Researcher: What surface does this minibinder cover on its target, a putative nickel-responsive regulator from Pseudomonadota?

The target sequence is MNSQAPKPPPSSQKVSRISISLPEELLGQFDGMVLARGFESRSQAICDMINQQLNDHRRDLDGGIMAGTINLVYNHAVIGVQKKLHDLQYEYIDEVISTLNVNLTHTNTLSVVLVQGPAVTLKTIADKMITQRGVITGKLLLSSAIMPPLHPLPAQHGSQT

The starting binder is GQRLGASISVNTDLGQFNFEAEIEFDEKYTPGNIDEYAEKQKEVAFAIARYVSREVEKIKAAQ

The predicted pose of the binder on its target:
């Protein structure tokens, strides 16, 4: 199993140059952060910061597409809990990409539900799963990482058969 | 380490693919370490989803 994808190359197609002027104290603080966080350069740090702000802005505009996991521990002996969790995954088939279930104990299952979609929808899915009877703990962990679609977005034409 | 049975499902436009495996970890599960445990399982889930995605694309390209 490969837990590490190759690092994407730096943006190498085309680059544009900009010039900025910063107060000396701010630049010093910025350089300290660059070193402390292990960035290779000011440019790398600035690109990361700009990308994060653009992702936040996109999210504010239209609810932006996010990826994440819904991490649940549930008592699989509770009648109906497995079926309800399974049914929710199909109700949200366009957002639920994958589910990993780990047999933790005789009575408890860890479920890691990989999701991608609008952040509002992902929060809705997580709330529905976490509040199911039998779920002991649950947490949604959002990420701005985008995966290639494993399940296409729903067609506006409606039919799923 | 601890070995645990696991099942993985991946939803694709060619259908749902299901896998069963044993996952081995150096540390044992406790209620106090569940978040760290789940984070390691997330990496497994991502890896499997990416693998399935590549295989689905190969199948589609061959047709």
């Amino acid at each position: 199993m490969n837990s590490q994808a190759p690092k994407p190359p730096p943006s190498s197609q085309k680059v544009s140059r900009i010039s900025i002027s910063l107060p000396e104290e701010l630049l010093g603080q910025f350089d300290g952060m660059v070193l402390a966080r292990g960035f290779e350069s000011r440019s790398q740090a600035i690109c990361d910061m700009i990308n994060q702000q653009l992702n936040d802005h996109r999210r504010d505009l239209d609810g932006g597409i996010m990826a994440g996991t819904i991490n649940l521990v549930y008592n699989h002996a509770v009648i109906g809990v497995q079926k309800k969790l399974h049914d929710l995954q199909y109700e949200y088939i366009d957002e639920v990409i994958s589910t990993l279930n780990v047999n933790l104990t005789h009575t408890n299952t860890l479920s890691v539900v990989l999701v991608q979609g609008p952040a509002v929808t992902l929060k809705t899915i997580a709330d529905k799963m976490i509040t199911q009877r039998g779920v002991i703990t649950g947490k949604l962990l959002l990420s701005s990482a985008i995966m290639p679609p494993l399940h296409p977005l729903p067609a506006q034409h409606g039919s799923q058969t | 380490g601890q070995r645990l049975g696991a099942s993985i499902s991946v939803n694709t436009d060619l259908g749902q693919f299901n896998f069963e495996a044993e996952i081995e970890f150096d540390e044992k599960y406790t209620p106090g370490n569940i978040d760290e445990y789940a984070e390691k399982q997330k990496e497994v889930a991502f890896a499997i989803a990416r693998y399935v995605s590549r295989e689905v694309e190969k199948i589609k390209a061959a047709q």

Modeller: It covers the edge and face of a beta sheet, plus nearby loops. The binder's first strand pairs with the edge, and its helix lies across the largely hydrophobic face. All structures and binding outcomes here are computed rather than measured. The binder has 63 residues, and every target residue we discuss has a higher number.

Researcher: Is the mutant with A45N and S53H predicted to improve on the start?

Modeller: Yes, and it becomes the reference, the best design so far, on which further substitutions are made. In the binder's helix, Ala45 only grazes target Leu100 and Leu114, whereas Asn45 rests on Leu100 and hydrogen-bonds to Ser98 and the Val112 backbone. His53 keeps serine's contact with Leu150 and adds His151. Satisfying polar groups within the sheet may help, but neither substitution can take sole credit.

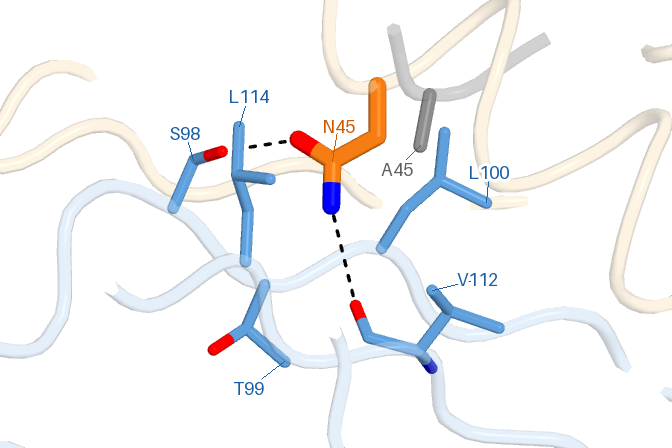
A45N, with the old side chain gray, the new one orange, and target residues including Ser98, Leu100 and Val112 blue. These views use one predicted model apiece and draw its polar contacts as dashes; the text follows the consensus of the predictions, so the two can differ.

Researcher: In what direction, if any, does N11L move binding?

Modeller: Downward, in the prediction, so the reference stays. Asn11, on the first strand, touches target Ile93 and hydrogen-bonds to the backbones of Val96 and Ile97. Leucine lies against Gln89, Tyr90 and Ile93 without those bonds, apparently a poor exchange.

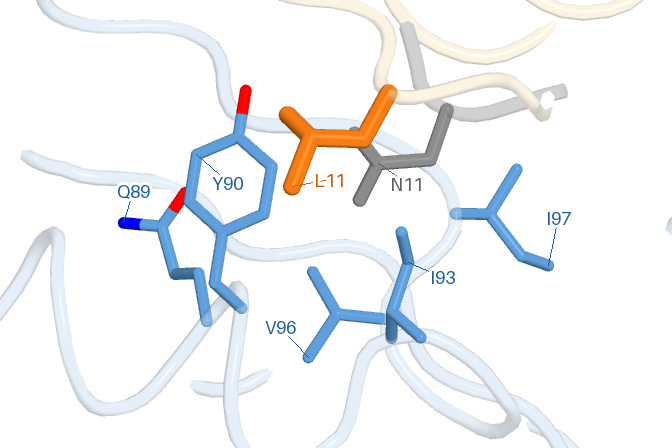
N11L beside target Gln89, Tyr90, Ile93, Val96 and Ile97.

Researcher: What do G5P, A21F and Y29F do to the strength of the complex?

Modeller: They are predicted to strengthen it, and all are carried forward. Pro5 keeps glycine's backbone bond to target Asn103 and also packs against it. On the second strand, Phe21 reaches Leu100, where alanine has no lasting contact. In the loop, Phe29 retains Leu104 but loses Thr105. Extra nonpolar burial is a plausible reason, though the contributions cannot be separated.

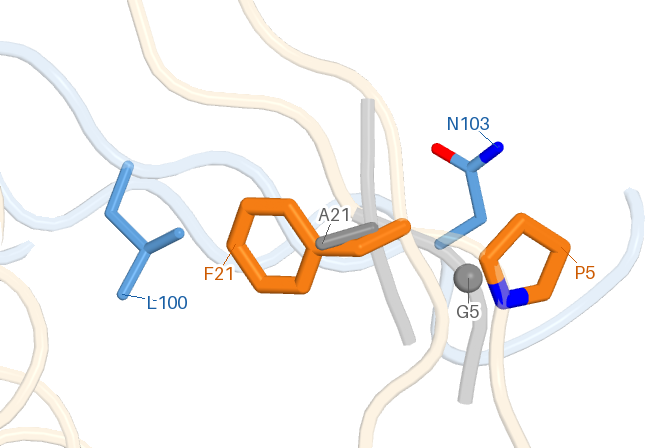
G5P and A21F with target Leu100 and Asn103.

Researcher: Is the binder worse than the reference after F46I and H53Y?

Modeller: No, predicted binding is about the same, so neither is kept. Both side chains at helix position 46 touch target Leu114, with isoleucine trading Leu150 for Met147. Tyr53 covers Leu150 and His151 as histidine does, but hydrogen-bonds to His151 instead of the Leu150 backbone. These look like even trades.

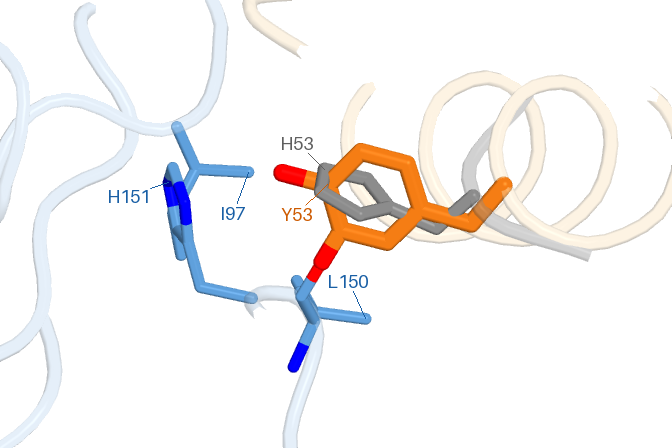
H53Y near target Ile97, Leu150 and His151.

Researcher: How do you expect F21V, F29M and V44T to affect complex formation?

Modeller: It is predicted to be disfavoured. Binder Phe21 and Val44 both meet target Leu100, and neither the shorter Val21 nor the polar Thr44 holds that contact. Met29 still reaches Leu104, so uncovering Leu100 seems the likelier cause.

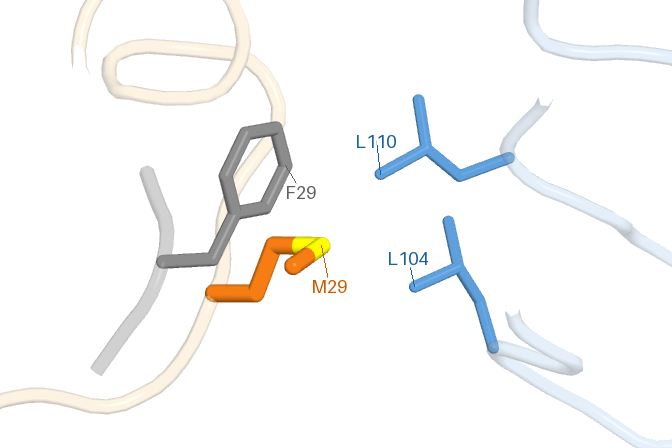
F29M near target Leu104 and Leu110, with the old binder laid onto the new pose.

Researcher: Would L4F, F21Y and F46D improve on the reference?

Modeller: No, they are a large predicted step backward. Phe4 adds target Asn103 to leucine's contacts with Val102 and Leu104, but Tyr21 only brushes Leu100, and Asp46 loses phenylalanine's packing against Leu114 and Leu150. A hydroxyl and a charge probably suit these hydrophobic patches poorly, though any of the substitutions could contribute.

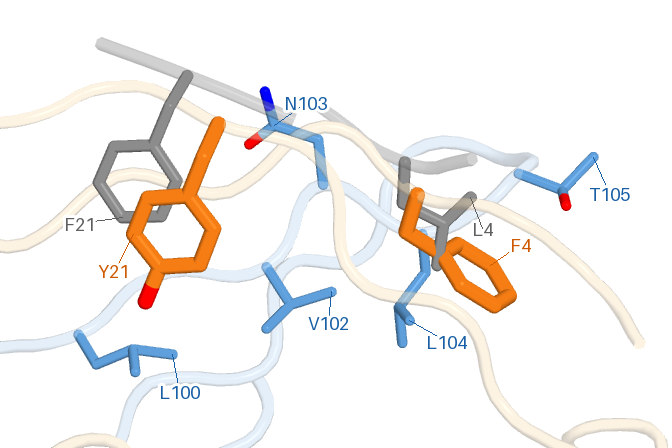
L4F and F21Y with target Leu100, Val102, Asn103 and Leu104.

Researcher: Which way, if either, does V10S shift binding?

Modeller: Sharply downward, as modelled. On the first strand, Val10 packs against target Ser98. Serine hydrogen-bonds to it instead, and binder Ile8 loses its own contact there. The bond seemingly cannot replace valine's nonpolar bulk and preference for strands.

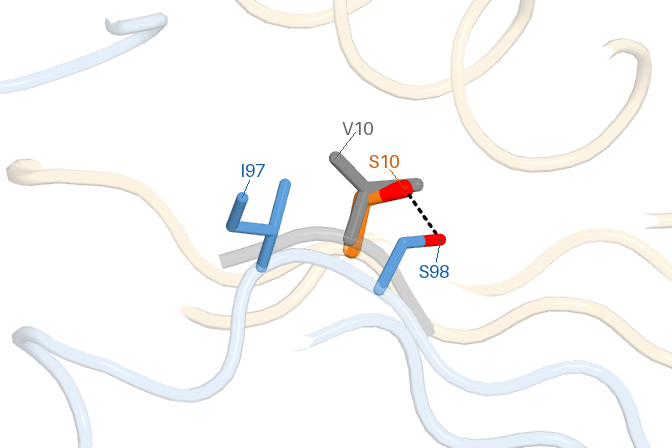
V10S beside target Ile97 and Ser98.

Researcher: What does N45F do to the complex?

Modeller: It weakens it, according to the prediction. Phenylalanine lies against target Leu100 and Val112 but cannot make asparagine's hydrogen bonds to Ser98 and the Val112 backbone. This spot appears to reward a compact polar group over a large ring.

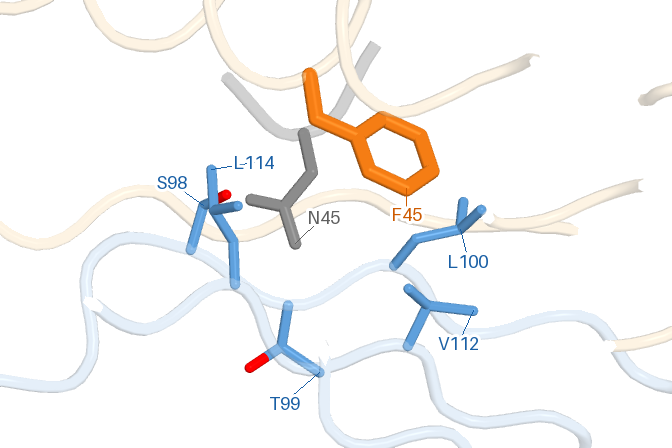
N45F among target Ser98, Leu100, Val112 and Leu114.

Researcher: Do S9N and Q16Y make a worse binder?

Modeller: Yes, it is expected to bind worse. Asn9 keeps serine's backbone bond to target Thr99. On the second strand, Tyr16 packs against His86 and Tyr90, where glutamine only skims His86. The contacts do not explain the decline.

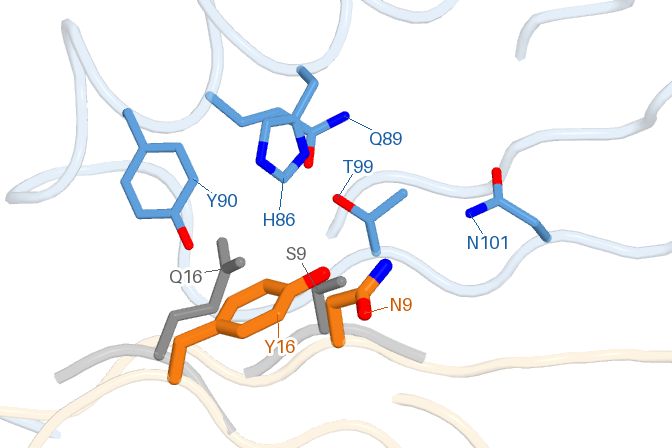
S9N and Q16Y with target His86, Tyr90 and Thr99.

Researcher: What is the forecast for complex formation with I8T, Q16H and D35W?

Modeller: It is predicted to be less favourable. Thr8 loses isoleucine's packing against target Ser98 and Leu100, and His16 makes no lasting contact. In the helix, Trp35 spreads over Asn71, Thr137, Gly138 and Lys139 but gives up aspartate's salt bridge to Lys139. Either the lost packing or the lost charge pair could matter.

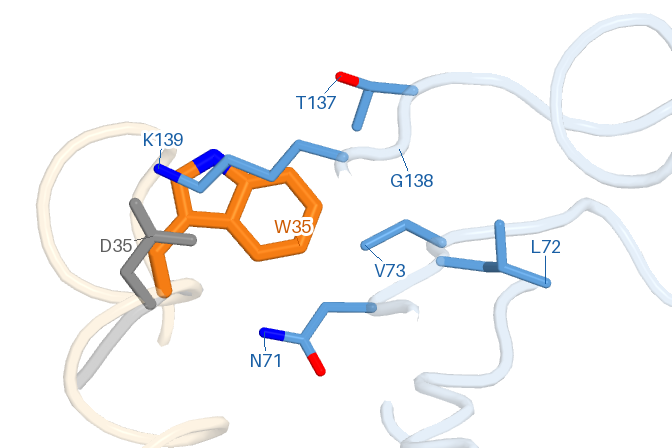
D35W near target Asn71, Thr137, Gly138 and Lys139.

Researcher: Is A49I predicted to be an improvement?

Modeller: No, a step backward. Ala49, in the helix, scarcely reaches target Ile97, Ser98 and Leu150, and isoleucine presses against them all. However, binder Asn45 loses its hydrogen bonds and Val10 loses Ser98, suggesting that the added bulk disturbs its neighbours.

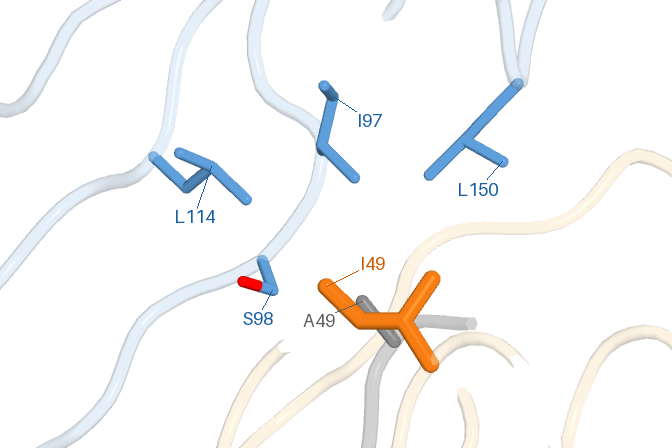
A49I among target Ile97, Ser98, Leu114 and Leu150.

Researcher: In what direction does F46I alone take binding?

Modeller: Predicted binding stays put, and Phe46 remains. Isoleucine again keeps target Leu114 and exchanges Leu150 for Met147. Either hydrophobic shape seems adequate, which also suggests that H53Y has little effect in the earlier pair.

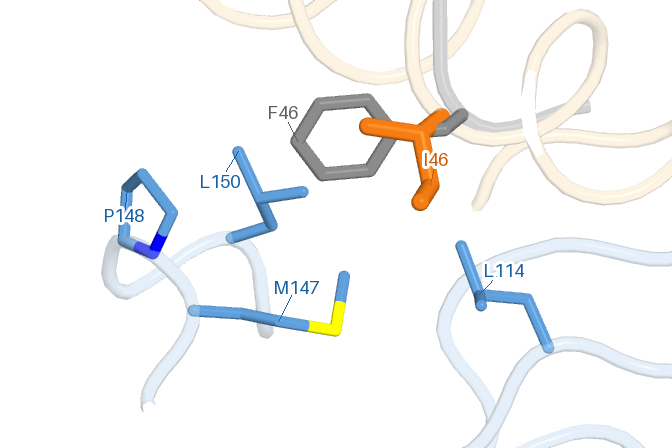
F46I with target Leu114, Met147, Pro148 and Leu150.

Researcher: How does K42T affect the strength of the complex?

Modeller: Nothing notable is predicted, so Lys42 stays. Lysine and threonine both rest on target Thr69 from the helix, so the charge and length appear dispensable.

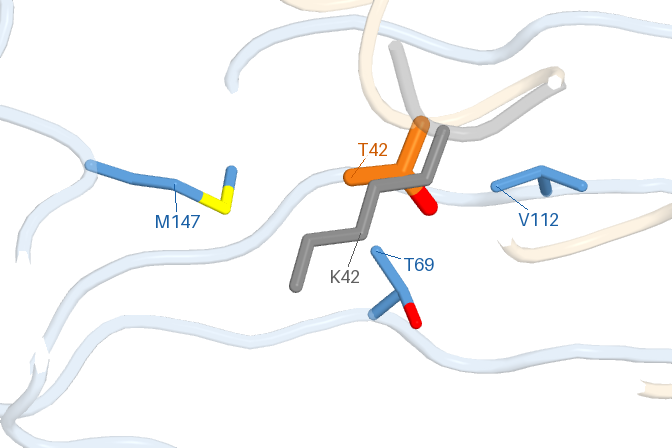
K42T near target Thr69, Val112 and Met147.

Researcher: Is the mutant with S7T and K42W worse than the reference?

Modeller: Yes, its computed binding is far worse. Thr7 preserves serine's backbone bond to target Asn101, while Trp42 leaves Thr69 for Leu114 and Met147. Binder Asn45 also loses Leu100, and Ile8 loses Ser98. The big ring may crowd the helix, though S7T could share the blame.

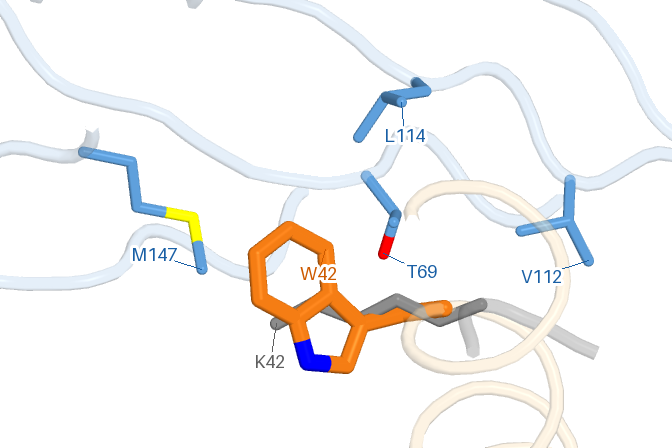
K42W with target Thr69, Val112, Leu114 and Met147.

Researcher: What should F29I and H53I do to complex formation?

Modeller: They are predicted to leave it about the same, and are not kept. Ile29 meets target Leu104 as phenylalanine does. Ile53 retains Leu150 packing but lacks histidine's hydrogen bond and His151 contact. Covering those leucines may be enough at these positions.

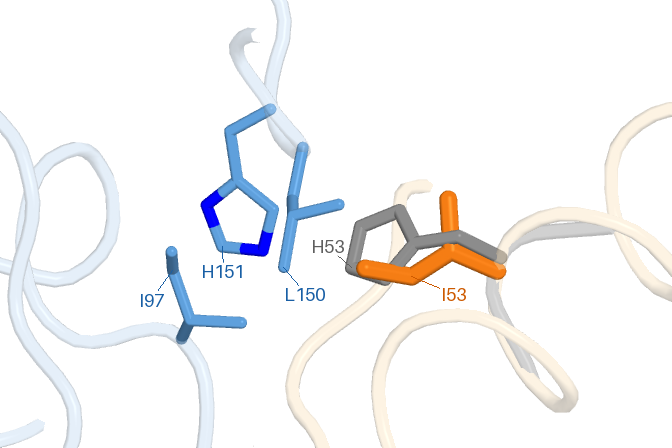
H53I beside target Ile97, Leu150 and His151.

Researcher: Are A6G and S7E an advance on the reference?

Modeller: No, a predicted setback. Ala6 sits against target Val102, which glycine hardly reaches, while Glu7 maintains the backbone bond to Asn101. Losing a methyl group and loosening the strand could explain it, although the new charge may contribute.

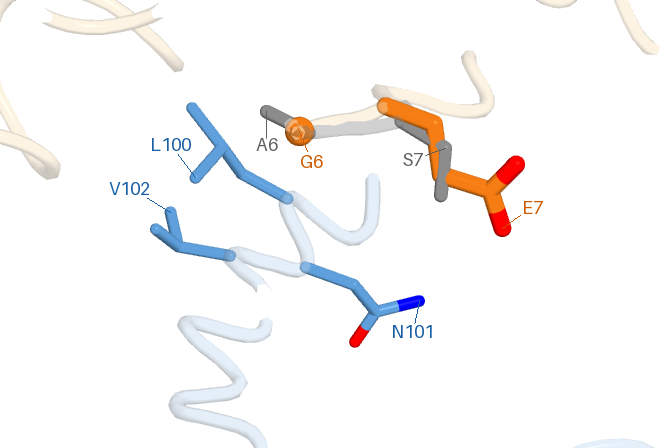
A6G and S7E along target Leu100, Asn101 and Val102.

Researcher: Where do L4F, V10Q and V44L move binding?

Modeller: Far downward, in the prediction. Phe4 again adds target Asn103. Gln10 touches Ile97 as well as Ser98 but puts a polar group in valine's place, and Leu44 loses valine's contact with Leu100. Since V10S alone is so costly, position 10 is a suspect, but L4F also appears in another sharply poorer mutant.

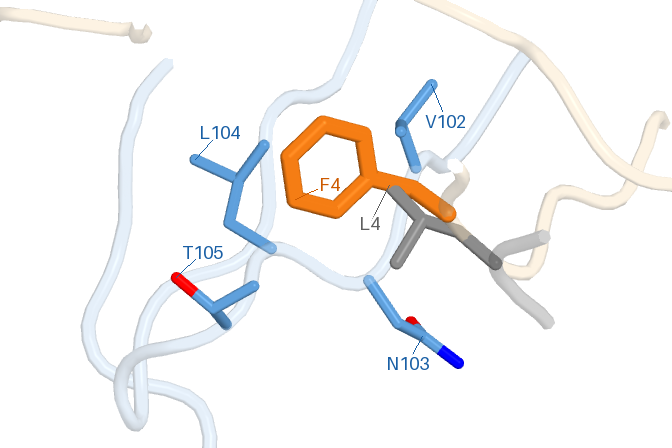
L4F beside target Val102, Asn103, Leu104 and Thr105.

Researcher: What does Q41V do to the strength of the complex?

Modeller: It is predicted to strengthen it greatly, and this mutant becomes the reference. Gln41, in the helix, touches only target Leu100, whereas valine nestles among Leu100, Val102, Leu110 and Val112. A compact hydrophobic side chain probably fits this patch without the cost of burying an amide.

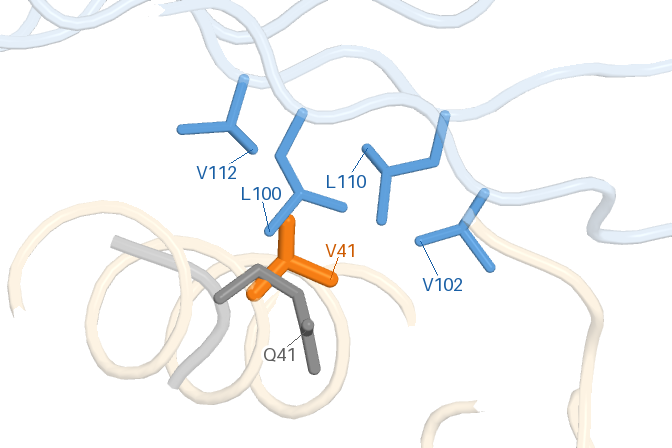
Q41V among target Leu100, Val102, Leu110 and Val112.

Researcher: Which design ranks best overall?

Modeller: The one carrying G5P, A21F, Y29F, Q41V, A45N and S53H. It is predicted to bind far better than the start, with a confidently modelled interface.

Its sequence is GQRLPASISVNTDLGQFNFEFEIEFDEKFTPGNIDEYAEKVKEVNFAIARYVHREVEKIKAAQ

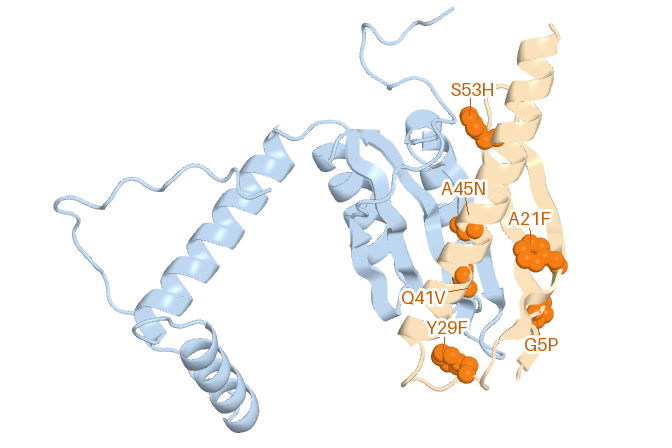
The whole final complex, with the target pale blue, the binder pale orange and side chains that differ from the start as orange spheres.

Researcher: What does this target want from a binder?

Modeller: The predictions favour a strand paired to the target's sheet edge through binder positions 5, 7, 9 and 11, with nonpolar side chains at 6, 8 and especially 10, and asparagine at 11. They favour hydrophobic cover around target Leu100, most clearly from Val41 and probably from Phe21 and Val44, alongside Asn45 bonding to target Ser98 and the Val112 backbone.

Binder position 46 accepts phenylalanine or isoleucine, 42 accepts lysine or threonine, and 29 and 53 appear tolerant. The predictions disfavour polar residues at 10, leucine at 11, and extra bulk at 45 or 49. Less certainly, because they come with other substitutions, glycine at 6, tryptophan at 42 and aspartate at 46 are also best avoided.